Target, an ATP-cone domain-containing protein from unclassified Candidatus Saccharibacteria: MNMGGPITHVVKNSHHRHPEPFDREKLHKSIVAACLSSGAPAGHAESMARRVVGEVEAWVESRPEVTSNDIRRVASQGLRTYHPDASFLYEHHRSTL

Starting antibody Fv: VH: QVQLQESGPGLVKPSETLSLTCTVSGFSVRRSFLHWVRQAPGKGLEWLGVIDNDGTTDYNTPFTSRLTISVDTSKNQFSLKLSSVTAADTAVYYCARERWGALDHWGQGTLVTVSS VL: EIVLTQSPDFQSVTPKEKVTITCRASQSVGSALHWYQQKPDQSPKLLIKHVSQSVSGIPSRFSGSGSGTDFTLTINSLEAEDAATYYCQQLYGYPLTFGQGTKLEIK

Co-folded model of the target and the binder:
Amino acid sequence: MNMGGPITHVVKNSHHRHPEPFDREKLHKSIVAACLSSGAPAGHAESMARRVVGEVEAWVESRPEVTSNDIRRVASQGLRTYHPDASFLYEHHRSTL
Amino acid sequence: QVQLQESGPGLVKPSETLSLTCTVSGFSVRRSFLHWVRQAPGKGLEWLGVIDNDGTTDYNTPFTSRLTISVDTSKNQFSLKLSSVTAADTAVYYCARERWGALDHWGQGTLVTVSS
Amino acid sequence: EIVLTQSPDFQSVTPKEKVTITCRASQSVGSALHWYQQKPDQSPKLLIKHVSQSVSGIPSRFSGSGSGTDFTLTINSLEAEDAATYYCQQLYGYPLTFGQGTKLEIK
Repeated sequence: MNMGGPITHVVKNSHHRHPEPFDREKLHKSIVAACLSSGAPAGHAESMARRVVGEVEAWVESRPEVTSNDIRRVASQGLRTYHPDASFLYEHHRSTL
Repeated sequence: QVQLQESGPGLVKPSETLSLTCTVSGFSVRRSFLHWVRQAPGKGLEWLGVIDNDGTTDYNTPFTSRLTISVDTSKNQFSLKLSSVTAADTAVYYCARERWGALDHWGQGTLVTVSS
Repeated sequence: EIVLTQSPDFQSVTPKEKVTITCRASQSVGSALHWYQQKPDQSPKLLIKHVSQSVSGIPSRFSGSGSGTDFTLTINSLEAEDAATYYCQQLYGYPLTFGQGTKLEIK
């Protein structure tokens, strides 16, 4: 039985930052942006983003804490199977901005 | 193992509501994209709709006014209600799990006949 | 709505022959194209996902190819157990659609 709390916390790389709750809307927006940048139509981008968020939520559900890199890895792995170009853009989002 | 099983009445009278339940094991309905598909005797596959991991539904256009798909996470089940049925709704009804756009596991199907 | 048109509707084939079934989409579906096998009185079974990706438990004689709007399912050496109806399916966008099906029979 998974007895973790209802909210998974995301651990940042900063030594002075407290973990933040997992934010599905932030992830959703990031995936939509990557899909649109790779040329996907908006409706398709929304559909893919819902699938990525669902995959990540399933993965974090049993875990009280995860890192932001863990989330990026799981999200990009899921998206890569379906949309490699969007996955690449998502995975390297910080380095492009 | 991932398994899906449809259940419900095999005979429904015209104008009434067809109601089916899909019982799932080996995964949780809570985190899944779950579909209903039907097949009239001797015909092809017809997509009815999907419910996603947050309860959002998308229905095929001919069914938007008659179809309800819902989930019961405590029972690990999801269901279909199709109102105002006619003989044209006679079909084998399948539930299926989706991963990334593909329906990777299907129930065995249940025949529903609409007849007086 | 994205219409998927399969060819042929029906084919009678000899065991050990190579069989091809085509699926043409009314607009590009990228790689969001999947294939199913349905044997008589059984539920459909996923054969190939995302155009050409293998599925665990499916014999290697089944393969898929194509891109954009034109896709092909190939059975490289047909076996008697492959007598079935085959469907392509897209979920590039809603509504999810299936092709009309291709029925294979064994001579």

The site was mostly helical, centered on the target's charged R50, R51, E55, E57 and E61. The heavy chain met these mainly through salt bridges and aromatic packing, while the light chain lay against H44, T81 and Y82 and also reached R51.

Binder residues carry the prefix H: (heavy) or L: (light), target residues have none, and numbering is sequential along each chain. All structures and outcomes were computed, and none was checked by experiment. Each variant was compared with the parent sequence, the best design up to that point, and its substitutions were kept only if it ranked higher.

## Variant 1: L:Y92

L:Y92->R, in CDR-L3, lowered computed binding. The tyrosine had rested against H44, and with arginine the complex could not be placed reliably. A flexible cation may have been a poor replacement for a ring beside that histidine.

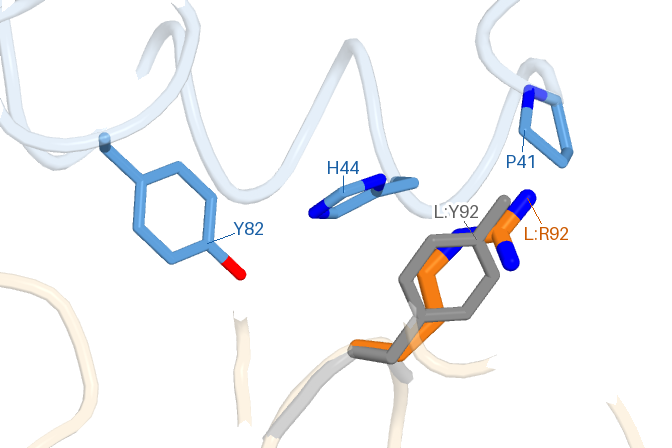
L:Y92->R near P41, H44 and Y82, with the old side chain gray, the new one orange and target residues blue. Dashes in these pictures mark polar contacts in a single prediction; the text counts only contacts that most of the models share.

## Variant 2: H:G101

H:G101->S, in CDR-H3, gave a predicted gain and entered the parent sequence. Glycine had made no consistent contact, whereas serine grazed R51, E55, T81 and Y82. The pose shifted: H:R30 gained hydrogen bonds to the M3 and G4 backbone, H:F33 traded R50 for G54, H:R99 lost its E55 salt bridge and H:W100 left R51. This reseating may have mattered more than serine's own contacts.

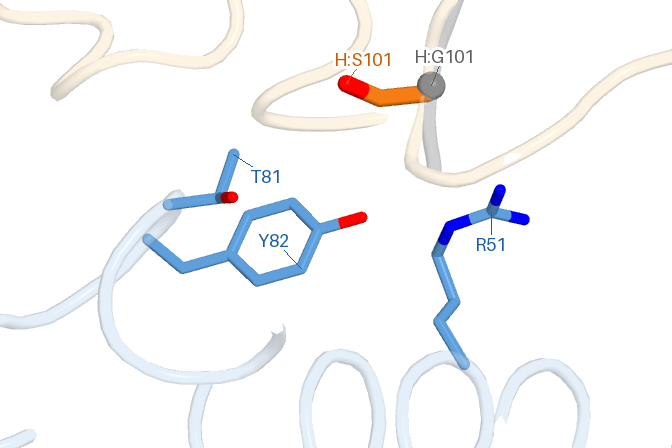
H:G101->S beside R51, T81 and Y82, with the old binder overlaid on the new pose.

## Variant 3: L:Y94

L:Y94->W, in CDR-L3, ranked lower. Tyrosine's hydrogen bond to R51 gave way to packing on that arginine and a hydrogen bond to S47. However, L:L91 lost contact with R51 and H:R30 its bond to M3. The contacts alone did not explain the result.

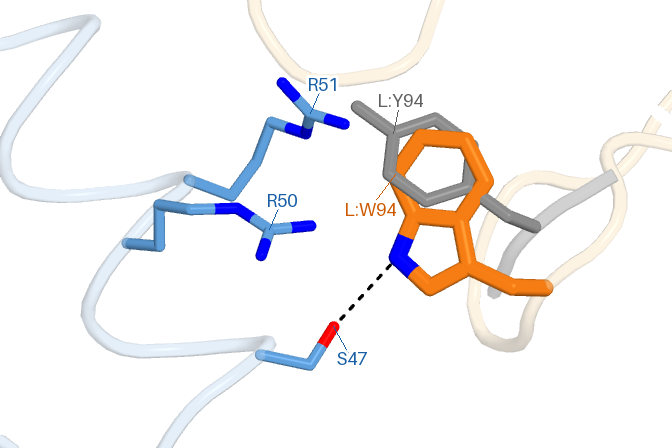
L:Y94->W with S47, R50 and R51.

## Variant 4: H:R30, H:F33 and H:D54

Together, H:R30->H, H:F33->L and H:D54->L were disfavored by the calculation. In CDR-H1, histidine let go of the M3–G5 loop, and leucine only brushed the helix where phenylalanine had covered R51, G54 and E55. In CDR-H2, the salt bridge to R24 disappeared. Any of these could have contributed.

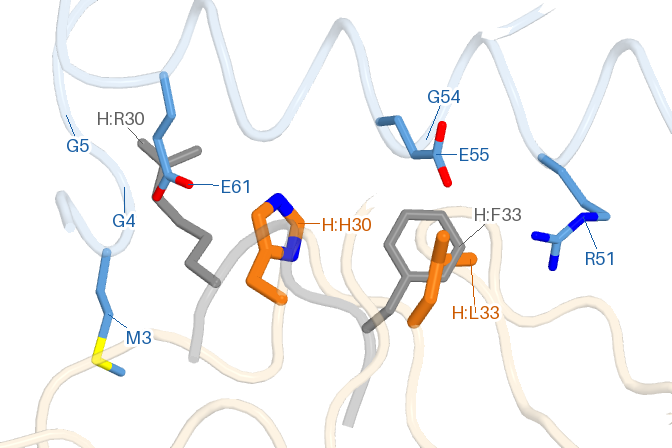
H:R30->H and H:F33->L near the M3–G5 loop, R51, G54 and E55.

## Variant 5: H:N53

With H:N53->D, in CDR-H2, predicted affinity decreased sharply. Asparagine had sat against G54 and hydrogen-bonded to E57; aspartate yielded no dependable pose. It has nearly the same shape, but its carboxylate cannot donate that bond and probably repelled the glutamate.

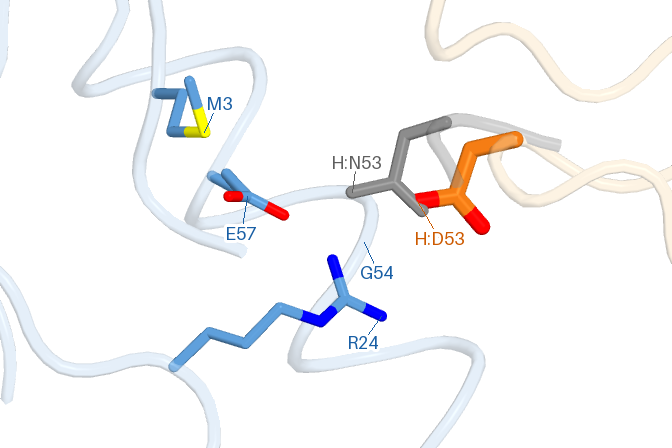
H:N53->D among M3, R24, G54 and E57.

## Variant 6: L:Y94

L:Y94->F raised computed binding and was carried forward. Without its hydroxyl, the ring packed against R51, which gained a salt bridge to H:D52. The tryptophan variant had shown that same bridge and similar losses elsewhere, so phenylalanine's advantage may have been its smaller, wholly nonpolar ring.

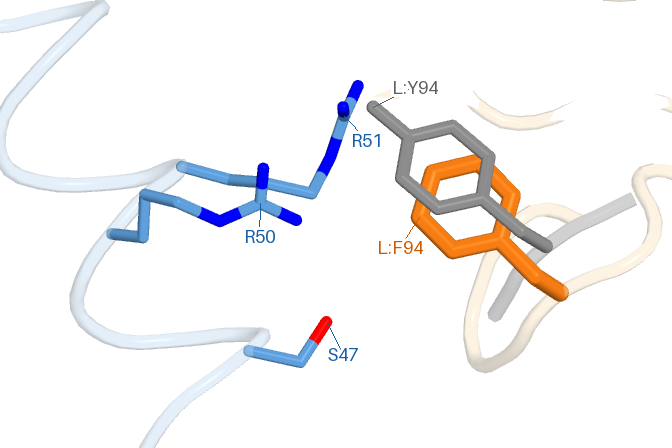
L:Y94->F beside S47, R50 and R51.

## Variant 7: H:F33

H:F33->S brought a predicted loss. Serine kept none of the ring's packing across R51, G54 and E55. Although H:D54 picked up R50, the H:N53 bond to E57 and the H:D58 bridge to R50 were lost, suggesting that the ring also helped position CDR-H2.

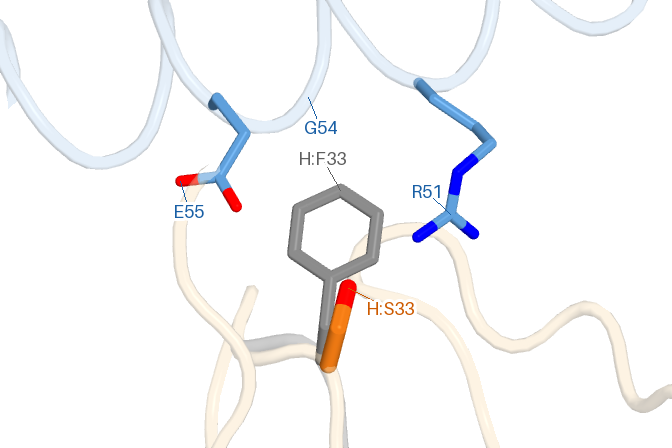
H:F33->S facing R51, G54 and E55.

## Variant 8: H:R30, H:F33 and H:R99

The combination of H:R30->Y, H:F33->Y and H:R99->Y ranked far lower. In the parent sequence, H:R30 had paired with E61, H:F33 had covered the helix and H:R99 had skimmed E55. No reliable complex emerged. Removing positive charges near glutamates and adding a hydroxyl to a packed ring were both plausible causes.

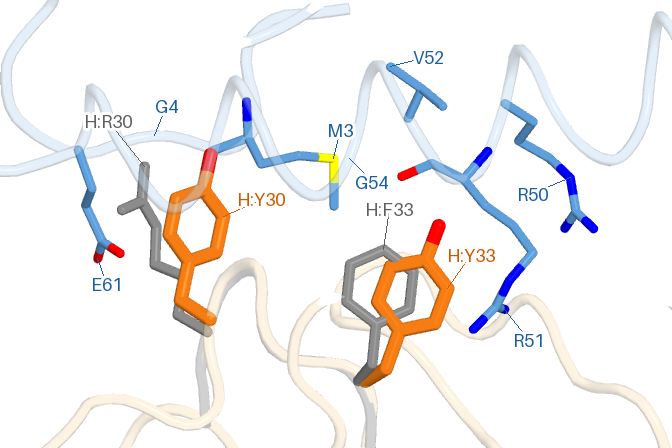
H:F33->Y and H:R30->Y overlaid on the earlier pose, near M3, R51, G54 and E61.

## Variant 9: H:F33

Computed binding went down steeply with H:F33->L alone. Leucine held E55 but not R51 or G54, and H:R31 lost its salt bridge to E57, though H:D54 gained one to R24. A flat ring likely fitted the helix surface at glycine better than a branched chain. Why leucine fared worse than serine was unclear.

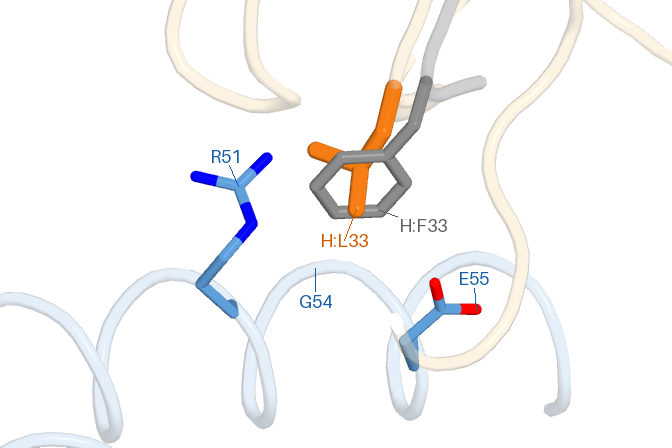
H:F33->L opposite R51, G54 and E55.

## Variant 10: H:F33, H:E98 and L:F94

H:F33->Y, H:E98->S and L:F94->Q produced a large predicted loss. All the replaced residues had engaged R51, the rings by packing and the glutamate by a salt bridge. Disturbing that enclosure may have been the cost, but the new pose was too uncertain to interpret.

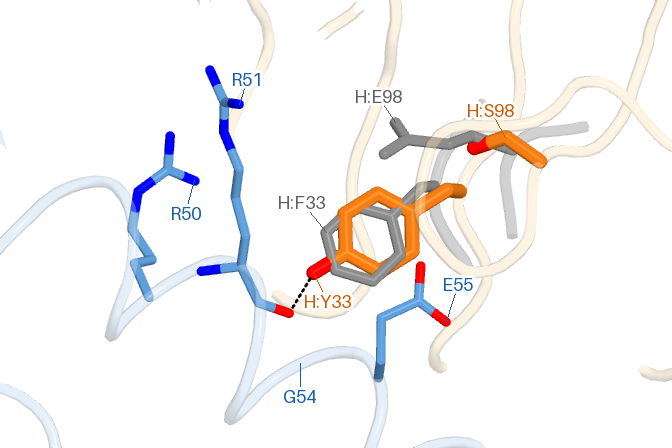
H:F33->Y and H:E98->S with R50, R51, G54 and E55.

## Variant 11: H:T56

The calculation disfavored H:T56->N, in CDR-H2. Threonine had leaned on R50, which asparagine scarcely reached, perhaps for want of the methyl group. H:D52 also lost its bridge to R51, while H:D54 gained one to R24 but came close to the like-charged E57.

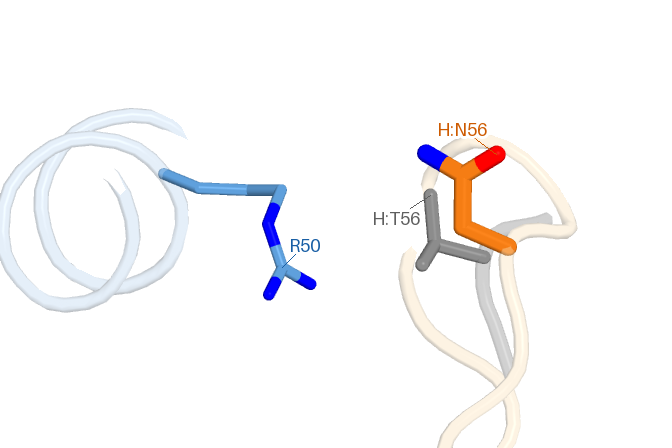
H:T56->N next to R50.

## Variant 12: H:F33, H:S101 and L:Y92

Predicted affinity decreased greatly with H:F33->W, H:S101->T and L:Y92->F. Tryptophan kept the old ring's partners, threonine settled against Y82, and L:F92 retained Y82 but lost H44. Added heavy-chain bulk may have strained the fit, though these modest contact changes did not account for so large a drop.

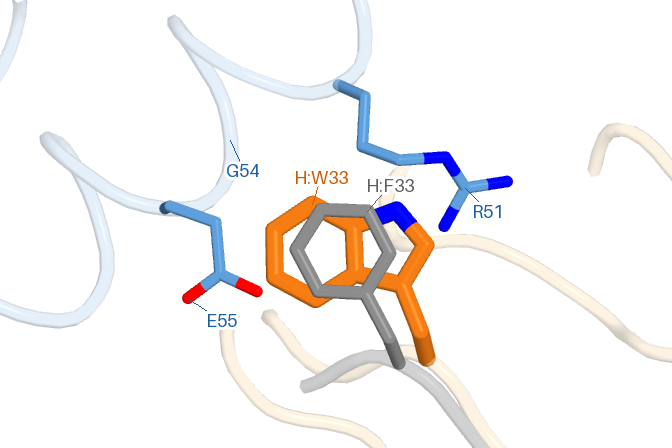
H:F33->W alongside R51, G54 and E55.

## Variant 13: H:E98

H:E98->N, in CDR-H3, was strongly disfavored by the calculation. Glutamate had formed a salt bridge with R51 despite lying near E55, and the shorter, neutral amide left no trustworthy pose. Pairing with R51 apparently outweighed any repulsion from E55.

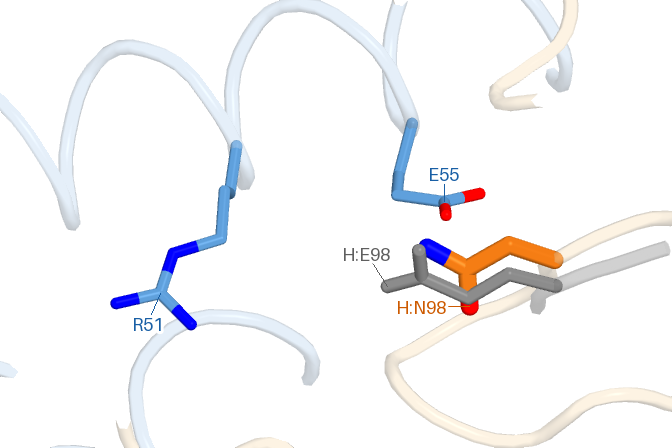
H:E98->N near R51 and E55.

## Variant 14: H:R31 and L:Y92

H:R31->M with L:Y92->F ranked higher, and both joined the parent sequence. Methionine exchanged a salt bridge to E57 for packing along E57, A58 and E61, where alanine and the glutamate stems offer nonpolar surface. L:F92 kept H44 and Y82 and added H83, while H:N53 gained a bond to the G54 backbone. Neither substitution was tested alone.

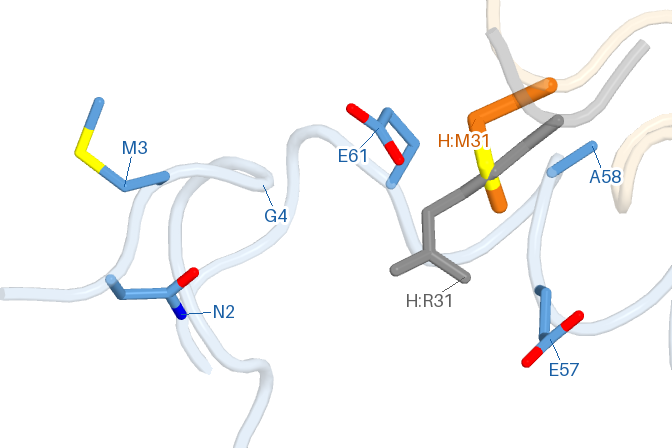
H:R31->M with E57, A58, E61 and the N2–G4 segment.

## Variant 15: L:A32 and L:F92

Pairing L:A32->S, in CDR-L1, with the reversion L:F92->Y sent computed binding down. Serine preserved the backbone hydrogen bond with T81 but lost alanine's packing on Y82, and tyrosine gave up H83. Each added a hydroxyl to a patch that seemed to prefer nonpolar groups.

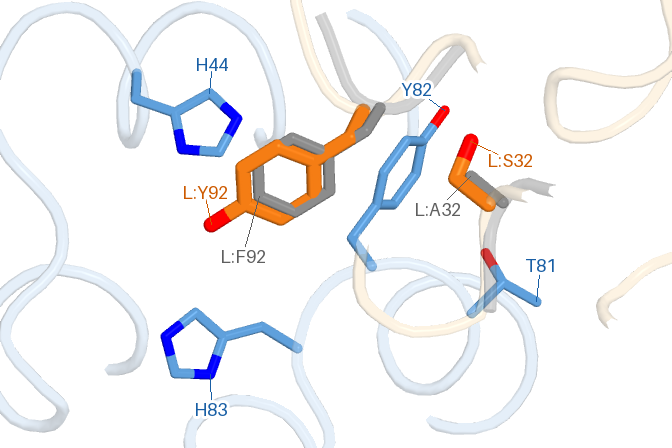
L:F92->Y and L:A32->S among H44, T81, Y82 and H83.

## Variant 16: H:D54 and L:V29

H:D54->F and L:V29->L led to a predicted loss. Phenylalanine spread over R24, R50, V53 and G54, where aspartate had made only glancing contact, and leucine, like valine, hardly met T81. H:D52 lost its R51 salt bridge, which may have offset the extra packing.

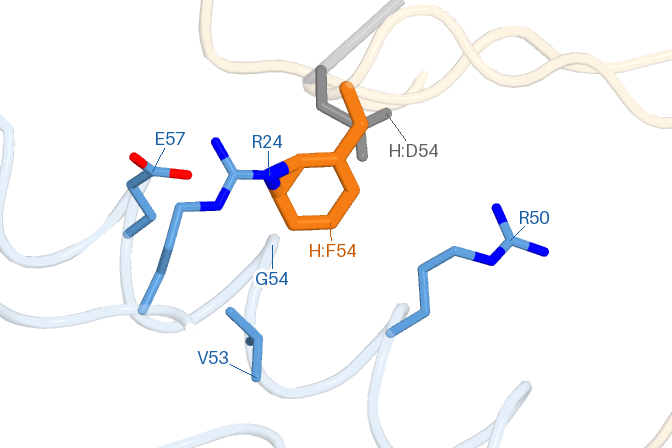
H:D54->F near R24, R50, V53, G54 and E57.

## Variant 17: H:M31, H:D52 and L:L91

With H:M31->V, H:D52->F and L:L91->A, predicted affinity increased, and all were kept. Valine retained A58 and E61 but not E57. Phenylalanine replaced salt bridges to R50 and R51 with packing on both, as aromatic faces often do with arginine. The L:A91 backbone hydrogen-bonded to R51, which leucine had only grazed. Nearby, H:T56 switched to hydrogen bonding with R50, H:S101 packed against Y82 and H:N53 left G54. The individual contributions could not be separated.

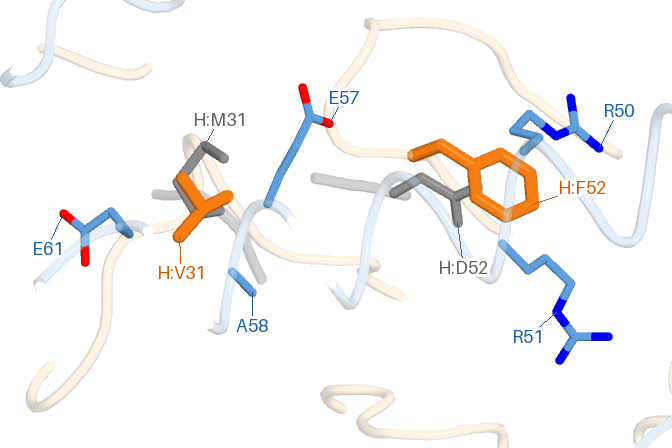
H:M31->V and H:D52->F with R50, R51, E57, A58 and E61.

## The resulting design

Variant 17 was the best overall and ranked far higher than the start, with a confidently predicted interface. It carried H:R31->V, H:D52->F, H:G101->S, L:L91->A, L:Y92->F and L:Y94->F.

Final sequence: VH: QVQLQESGPGLVKPSETLSLTCTVSGFSVRVSFLHWVRQAPGKGLEWLGVIFNDGTTDYNTPFTSRLTISVDTSKNQFSLKLSSVTAADTAVYYCARERWSALDHWGQGTLVTVSS VL: EIVLTQSPDFQSVTPKEKVTITCRASQSVGSALHWYQQKPDQSPKLLIKHVSQSVSGIPSRFSGSGSGTDFTLTINSLEAEDAATYYCQQAFGFPLTFGQGTKLEIK

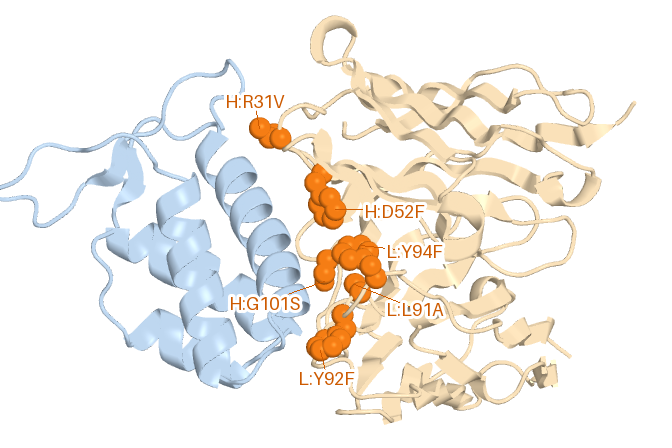
The final complex, with the target pale blue, the binder pale orange and side chains that differ from the start as orange spheres.

## What the target wanted

The predictions favored surrounding R51 with an acid at H:E98 and phenyl rings at H:F33 and L:F94. They also favored a neutral hydrogen-bond donor at H:N53 facing E57, threonine at H:T56 beside R50, and serine over glycine at H:S101 near Y82. Salt bridges from H:D58 to R50 and H:R30 to E61, and packing by H:W100, helped carry the final interface but were never probed individually.

Nonpolar side chains were favored at H:V31 against A58 and E61, at H:F52 and L:A91 near R51, and at L:A32 and L:F92 against Y82, although that evidence came only from combined substitutions.

The calculations argued most strongly against an acid in place of H:N53, losing the charge of H:E98, or replacing H:F33, where every variant tried ranked lower. Arginine at light-chain position 92 and tryptophan at 94 were also disfavored, and added contact alone did not ensure a predicted gain.